# Reshaping a nanobody against a DUF2087 domain-containing protein

Our target was a DUF2087 domain-containing protein, with this sequence: MNADQLCGLLAEPSRLRVYAAVVLGAATPEQVAAGTGLDAAVVTKALQRLMKGDLVSATAADGLRADEQAFKDAVRSGRPEREPLSADPERDAVLRSFIRDGRLTHFPTVPAKYRTVLEYLAESFEPDVGYPEAEVNRMLNSWHDDHAALRRGLVDHGLLTRDEGVYRRAS

And here is the nanobody we started from: EVQLVESGGGLVQPGGSLRLSCAASGGTGSYILTGWFRQAPGKEREFVAAILPIFGLTAYADSVKGRFTISADNSKNTAYLQMNSLKPEDTAVYYCAKKSIGSGADWGQGTLVTVSS

The predicted pose of the binder on its target:
Amino acid sequence: MNADQLCGLLAEPSRLRVYAAVVLGAATPEQVAAGTGLDAAVVTKALQRLMKGDLVSATAADGLRADEQAFKDAVRSGRPEREPLSADPERDAVLRSFIRDGRLTHFPTVPAKYRTVLEYLAESFEPDVGYPEAEVNRMLNSWHDDHAALRRGLVDHGLLTRDEGVYRRAS
Amino acid sequence: EVQLVESGGGLVQPGGSLRLSCAASGGTGSYILTGWFRQAPGKEREFVAAILPIFGLTAYADSVKGRFTISADNSKNTAYLQMNSLKPEDTAVYYCAKKSIGSGADWGQGTLVTVSS
């Protein structure tokens, strides 16, 4: 099965929902229906199409299983170009020096570059949302293991405010 | 060892917006699928959205279609759930799950979204 056929089978949203449930561990049609919220008839029809296309199989021992082989081939050929982190080329160049794969590789030692990075990280926070400290820590930990240093930097630079344990994006 | 961390949950007023993130760390595998699920107190976990990043294909629960948008940034190994026009009924713990080739699915610990006036 080629990538176009694979995409065509999964482009119909109910088939994608059913496939997702099987990939994520649903082994029976009942578990698929519970996991997707779809009617049993929709689930049955989607499973029949997915089995005909060899994306799902069923055995007595293991139940429903998703096939992964077609994805191995499509992954090799389908990787997109890396998108810029900012529309401003000078800002993008700074950010790309310190950010790889959604994480800081190291902290900038030049204060202006550090502020540029902190301003970019602050964009992860929505205006007018109150974040408990545990959520701020989890959000910043996705960028670097030393989330406490990032949190201090964001507050010290006036990019986040703290009031009674709740953090908010400044202005 | 792969770790999934959901983040971005918080307190927001009805009609507001929130973006959740699901970041994977500690692994180098390609993810073929990311799903978001939610569980309100006393209710079963329910499907919210799924994305197949390689094709950009998406699917949504009927209750969130038109309001929520799932996306993925393959360069960051991160998936996002943009939630607009939030309602009190959207209050739940939101979980992400990711499937890589050759391994079982990974689940995060959840992030709380509270929609209240």

The site was a helical patch on the target, where residues such as Leu6, Leu10, Leu16, Leu24 and Phe71 formed a greasy surface, with charged Arg17 and Glu68 alongside. The binder met it with all three CDR loops and part of its framework. Both chains are numbered sequentially, with no antibody numbering scheme.

Every structure here was a computer model, and every effect on binding was predicted from those models rather than measured. Each variant was built on, and compared with, the best design so far, which I'll call the working design.

## 1. Leu33→Ala

With Leu33→Ala, the binder was expected to bind about as tightly as before. In CDR1, the leucine had rested against the target's Ala20, Val23 and Leu24, whereas alanine reached only Leu24. Several CDR2 contacts rearranged too, so either the lost packing mattered little or the neighbors made up for it. The starting sequence remained the working design.

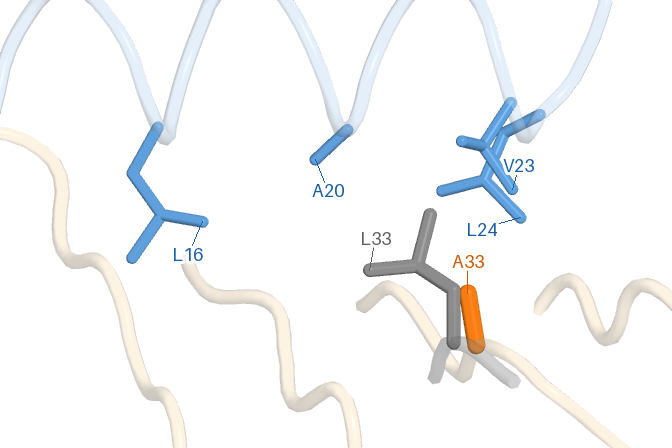
Leu33→Ala beside the target's Ala20, Val23 and Leu24, with the old side chain gray, the new one orange and target residues blue. In every panel, a dashed line is a polar contact in that particular model; the text counts only contacts that most of the models share.

## 2. Ile54→Val, Thr58→Trp and Ile101→Gln

This variant was predicted to be a far weaker binder than the working design. Ile54 in CDR2 and Ile101 in CDR3 had both leaned on the target's Phe71, with Ile101 also reaching Lys72 and Val75; Thr58 had only grazed Leu16. No reliable bound structure emerged. Polar glutamine may have suited that greasy spot poorly, but we can't separate the three swaps, and none was kept.

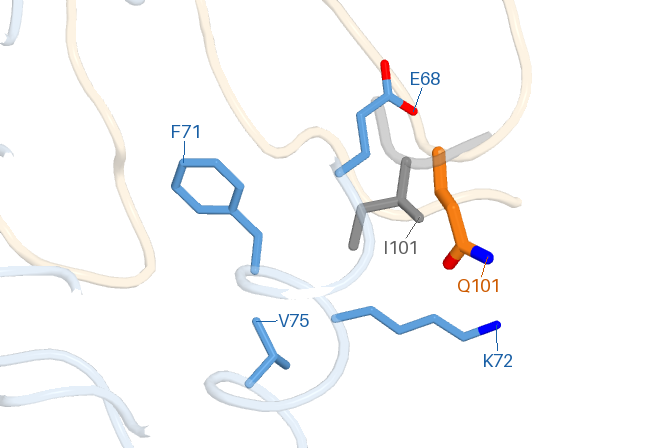
Ile101→Gln near the target's Phe71, Lys72 and Val75.

## 3. Leu33→Ile, Ile54→Ser and Ile101→Leu

In the prediction, these swaps rendered the binder less potent at binding the target. Two merely moved a branch in a hydrophobic side chain, while serine replaced a greasy partner of the target's Phe71 with a small polar one. Either kind of change could have spoiled the fit, and the model offered no trustworthy pose to tell us which. The working design stood.

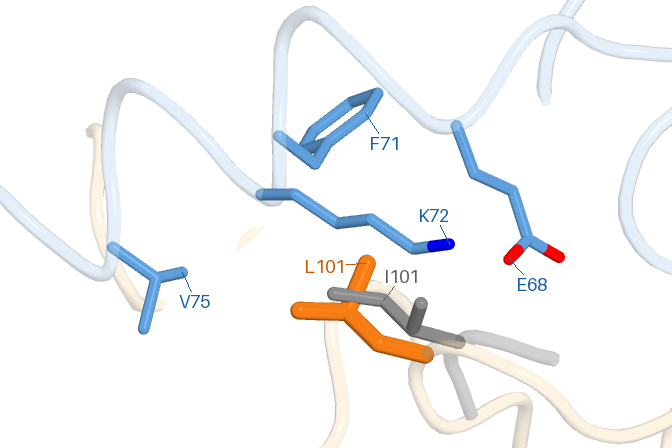
Ile101→Leu beside the target's Phe71, Lys72 and Val75.

## 4. Ile54→Tyr and Gly102→Arg

Once these swaps were made, the binder was predicted to grip the target more loosely. Ile54 had touched the target's Phe71, and Gly102 had hydrogen-bonded through its backbone to Glu68. You might expect a ring to suit Phe71 and a positive charge to suit Glu68, but both need room. Crowding is only a guess, since the placement was uncertain, and both swaps were dropped.

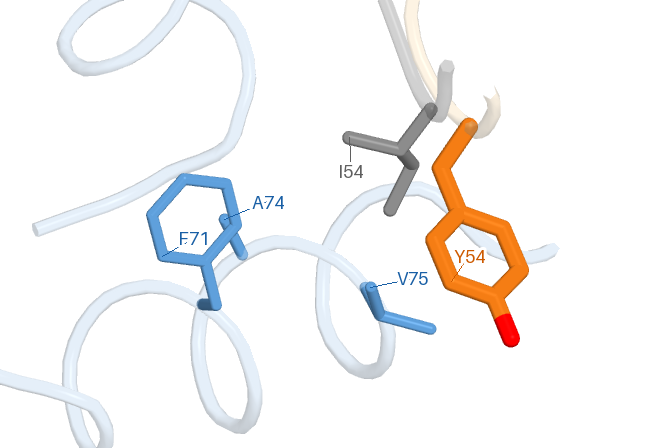
Ile54→Tyr near the target's Phe71, Ala74 and Val75.

## 5. Lys99→Thr

Engineered into the working design, Lys99→Thr sharply loosened predicted binding. This CDR3 lysine had done two jobs: it packed against the target's Val23, and its charged tip formed a salt bridge with Glu68. Threonine is short and neutral, which probably explains the loss, although the variant could not be placed with confidence. Lysine stayed.

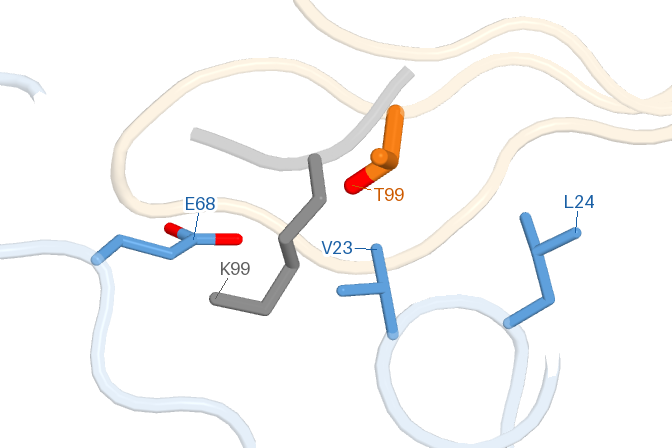
Lys99→Thr beside the target's Val23, Leu24 and Glu68.

## 6. Thr58→Lys and Ala105→Pro

With this pair, the binder was expected to bind more tightly. The local contacts hardly explain it: lysine brushed the target's Leu16 as threonine had, and proline sat on Leu24 as alanine had. But the whole binder shifted. Its framework Phe47 gained a backbone-to-backbone hydrogen bond with the target's Gly35, while framework contacts with Val129, Gly130 and Met139 disappeared.

Proline may have steadied CDR3, though neither swap can claim the credit alone. Both went into the new working design.

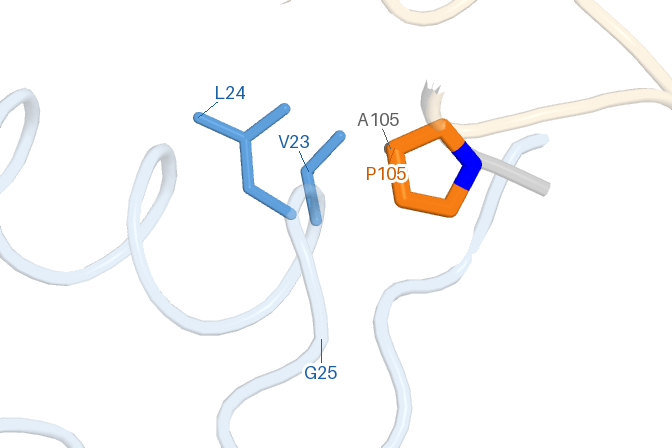
Ala105→Pro near the target's Val23, Leu24 and Gly25, with the old binder laid onto the new pose.

## 7. Ile54→Gln, Ala59→Asp and Pro105→Phe

This variant came out as a far weaker binder in the prediction. Ala59 in CDR2 had nestled among the target's Pro13, Leu16 and Arg17, where aspartate might have buried a charge, even with arginine nearby. Meanwhile, glutamine brought polarity toward Phe71, and phenylalanine brought bulk toward Leu24. With no dependable structure, all three remained suspects, and all were discarded.

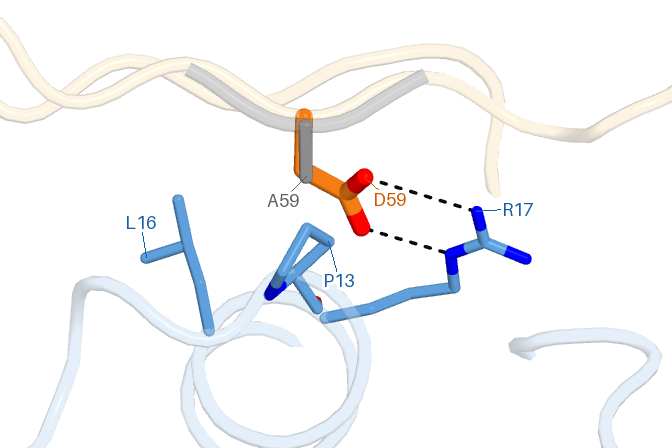
Ala59→Asp among the target's Pro13, Leu16 and Arg17.

## 8. Phe55→Tyr

Phe55→Tyr rendered the binder less potent at binding the target, according to the model. This CDR2 ring had lain against the target's Ala3, Leu6, Cys7 and Arg79. Tyrosine kept the first three but lost Arg79, and the binder's Ile54 came off Phe71. The only chemical difference was a hydroxyl, so I'd infer that this largely nonpolar spot accommodated it poorly. Phenylalanine was retained.

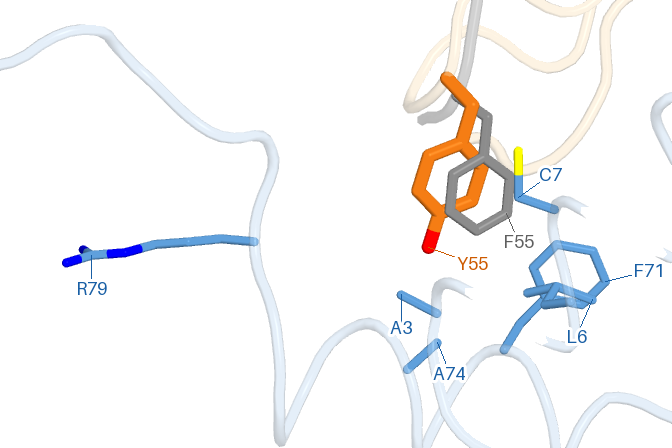
Phe55→Tyr with the target's Ala3, Leu6, Cys7 and Arg79.

## 9. Phe55→Met and Leu57→Tyr

Once these two were in, the binder was predicted to grip far more loosely. Methionine held on to the target's Leu6 and Cys7 but missed Ala3 and Arg79, and Ile54 again left Phe71. At position 57, tyrosine touched the same Cys7, Leu10 and Ala11 as leucine had. Touching the same residues need not mean fitting as well, so either swap could have been responsible. Neither was carried forward.

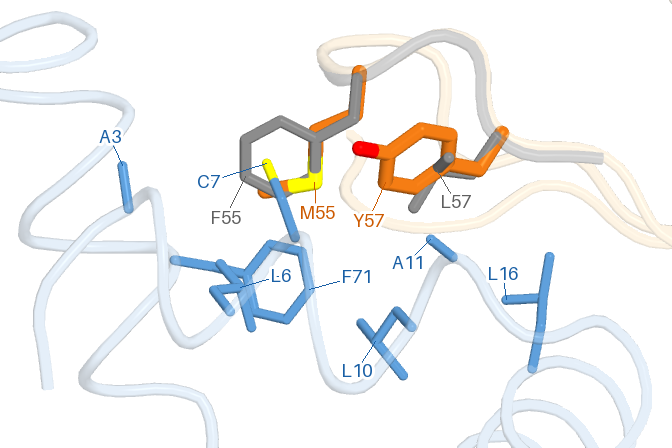
Phe55→Met and Leu57→Tyr along the target's Ala3, Leu6, Cys7, Leu10 and Ala11.

## 10. Gly56→Tyr, Ser100→Tyr and Gly102→Ser

Engineered into the working design, these swaps roughly preserved predicted binding. Gly56 had lacked a steady partner, but tyrosine reached the target's Arg82, Glu83 and Pro84 and hydrogen-bonded to the Glu83 backbone. The binder's Lys58 also gained a salt bridge with Glu83.

In CDR3, Tyr100 only skimmed the target's Glu68, as serine had, and Ser102 lacked glycine's backbone bond to that residue. Gains and losses may have canceled, and the working design was unchanged.

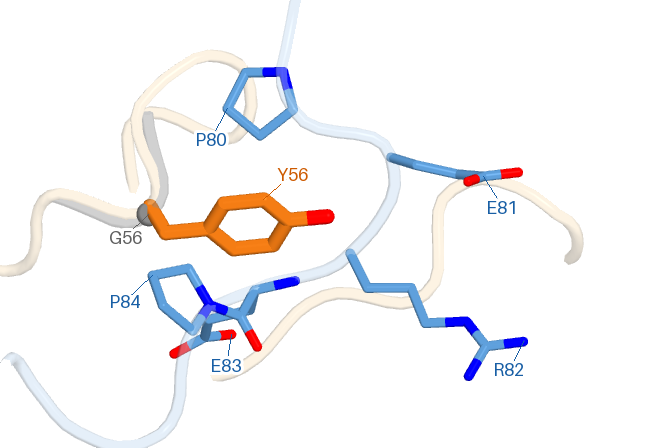
Gly56→Tyr beside the target's Arg82, Glu83 and Pro84, with the old binder laid onto the new pose.

## 11. Leu57→Lys and Ala59→Ser

With this pair, the binder was expected to bind much less tightly. Leucine had covered the target's Cys7, Leu10 and Ala11; lysine touched only Cys7. Serine stayed against Leu16 and Arg17 and made a hydrogen bond to the backbone of Pro13. Trading greasy packing for polar groups was the likely cost, though we can't divide it between the swaps. Both were left behind.

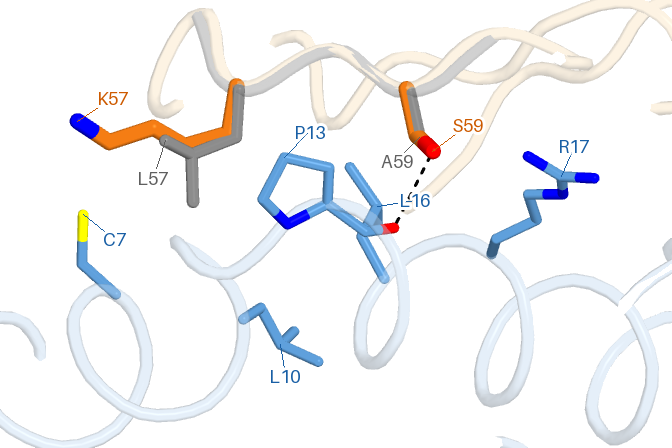
Leu57→Lys and Ala59→Ser near the target's Cys7, Leu10, Pro13, Leu16 and Arg17, with the old binder laid onto the new pose.

## 12. Phe55→Tyr and Ile101→Val

This variant was computed to be a weaker binder than the working design. Valine kept isoleucine's contacts with the target's Phe71 and Lys72, while tyrosine again held Ala3, Leu6 and Cys7 without Arg79. The tyrosine alone had already lowered predicted binding, so it could account for this result, and valine evidently didn't rescue it. We kept neither.

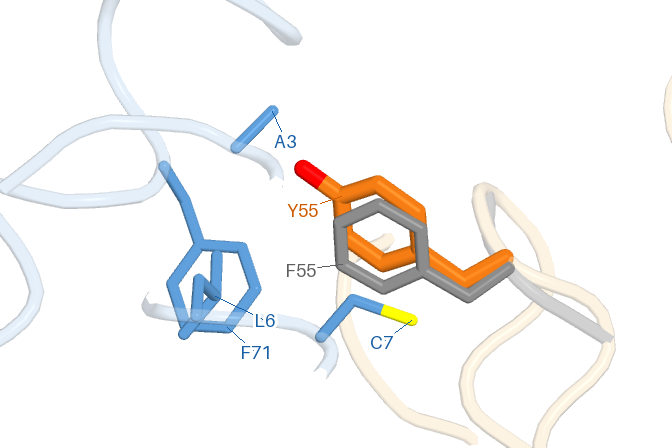
Phe55→Tyr against the target's Ala3, Leu6 and Cys7, with the old binder laid onto the new pose.

## 13. Lys58→Arg

Lys58→Arg rendered the binder neither more nor less potent in the prediction, as near as we could tell. Both side chains are long and positive, and both made only glancing contact with the target's Leu16. Presumably such a peripheral position had little reason to prefer one. The working design kept its lysine.

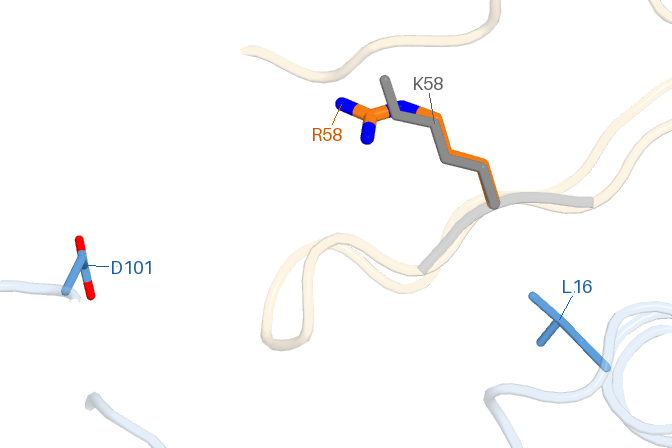
Lys58→Arg near the target's Leu16 and Asp101.

## 14. Ile32→Tyr

Once Ile32→Tyr was made, the binder was predicted to grip the target more tightly. In CDR1, isoleucine had packed against the target's Phe71. Tyrosine kept that contact, lay against Glu68 as well, and hydrogen-bonded to it. The binder shifted, and its Leu33 let go of Leu24.

Compare this with position 55: here the tyrosine had both a greasy surface and a polar partner, which plausibly explains the gain. This variant became the working design.

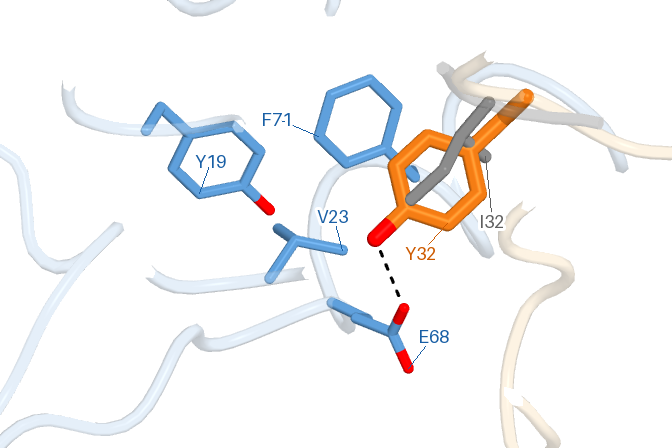
Ile32→Tyr beside the target's Glu68 and Phe71.

## 15. Leu57→Trp and Lys99→Met

Engineered into the working design, this pair greatly loosened predicted binding. Methionine has roughly lysine's reach but cannot form its salt bridge with the target's Glu68, echoing the loss of charge with threonine. Tryptophan may also have been too bulky for leucine's place on Cys7, Leu10 and Ala11. No convincing complex emerged to test either idea, and we dropped both swaps.

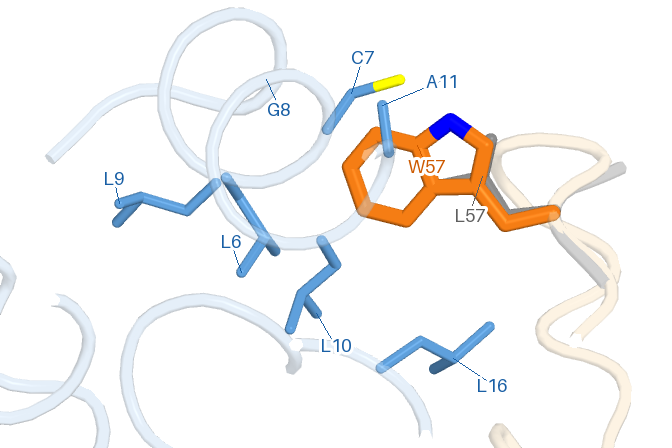
Leu57→Trp near the target's Cys7, Leu10 and Ala11, with the variant laid onto the earlier design's pose.

## 16. Phe55→Tyr, Lys58→Arg and Gly102→Leu

With these three, the binder was expected to bind less tightly. In a shifted pose, Tyr55 added the target's Phe71 to Ala3, Leu6 and Cys7, and Arg58 just brushed Pro13 and Leu16. Leu102 made no lasting contact, so glycine's backbone bond to Glu68 was gone. That loss and the tyrosine hydroxyl were the likelier causes, since arginine alone had made little difference. None was adopted.

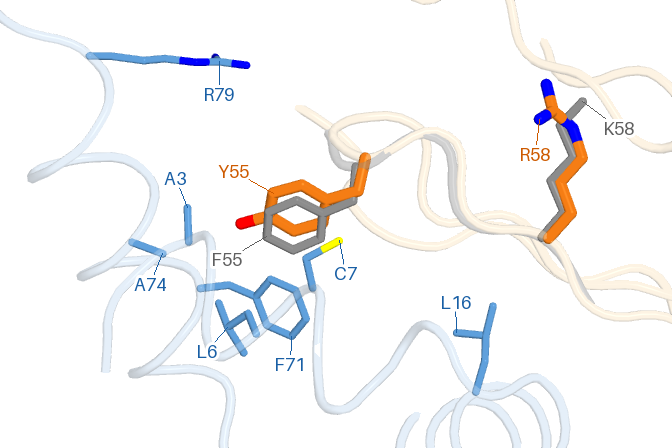
Phe55→Tyr and Lys58→Arg with the target's Ala3, Leu6, Cys7, Leu16 and Phe71.

## 17. Thr34→Ser, Leu52→Ile and Gly104→Pro

This variant was predicted to be a stronger binder than the working design. Positions 34 and 104 had no steady target contact before or after. In CDR2, Ile52 kept leucine's hold on the target's Leu16 and Phe71 but lost Leu10, and as the binder shifted, its Leu33 left Val23.

So the contacts don't explain the gain. Proline in place of flexible glycine may have stiffened CDR3, but no swap was tested alone. All three were carried forward.

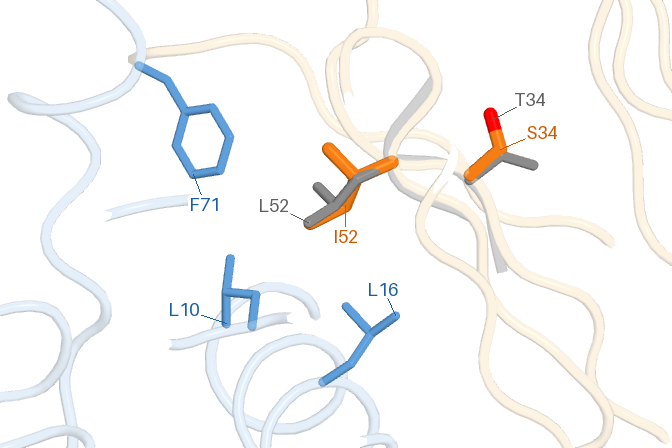
Leu52→Ile among the target's Leu10, Leu16 and Phe71, with the old binder laid onto the new pose.

## The design we ended with

That variant was the best overall, and here is its sequence: EVQLVESGGGLVQPGGSLRLSCAASGGTGSYYLSGWFRQAPGKEREFVAAIIPIFGLKAYADSVKGRFTISADNSKNTAYLQMNSLKPEDTAVYYCAKKSIGSPPDWGQGTLVTVSS

It carried Ile32→Tyr, Thr34→Ser, Leu52→Ile, Thr58→Lys, Gly104→Pro and Ala105→Pro. Its interface was modeled with confidence, and it was predicted to bind far better than our starting nanobody.

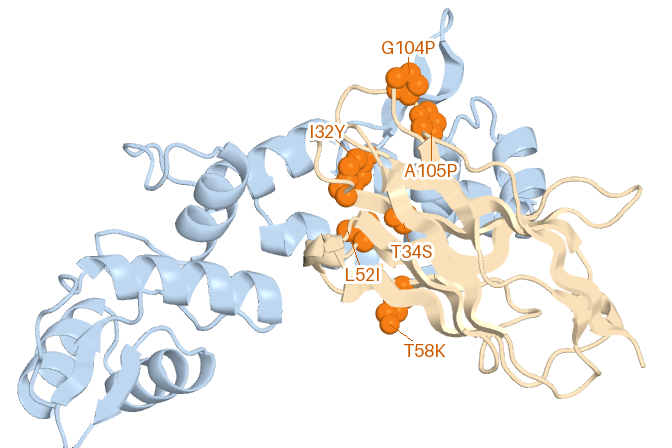
The whole final complex, with the target pale blue, the binder pale orange and the side chains that differ from the start as orange spheres.

## What this target wants from a binder

First, the predictions favored a nonpolar CDR2 face. That meant phenylalanine at 55 against the target's Ala3, Leu6 and Cys7, leucine at 57 against Cys7, Leu10 and Ala11, and a small alanine at 59 among Pro13, Leu16 and Arg17. The binder's Ile52 and Ile101 covered the target's Phe71, while its Phe37, Ala97 and Pro105 covered Leu24.

Second, they favored polar partners for the target's Glu68: a long, positive lysine at 99, a tyrosine at 32 that also reached Phe71, and the backbone of Gly102. The binder's framework added backbone bonds from Phe47 to Gly35 and Tyr60 to Arg17, plus a salt bridge from Asp62 to Arg17. Prolines at 104 and 105 accompanied predicted gains, though always alongside other swaps. Positions 33 and 58 showed some latitude.

As for what to avoid, the clearest predicted penalties came from replacing Lys99 and from adding a hydroxyl to Phe55. Bulky or charged residues at 57, polar ones at 59 and replacements for Ile54 also fared poorly, but only in combinations, so take those as softer warnings.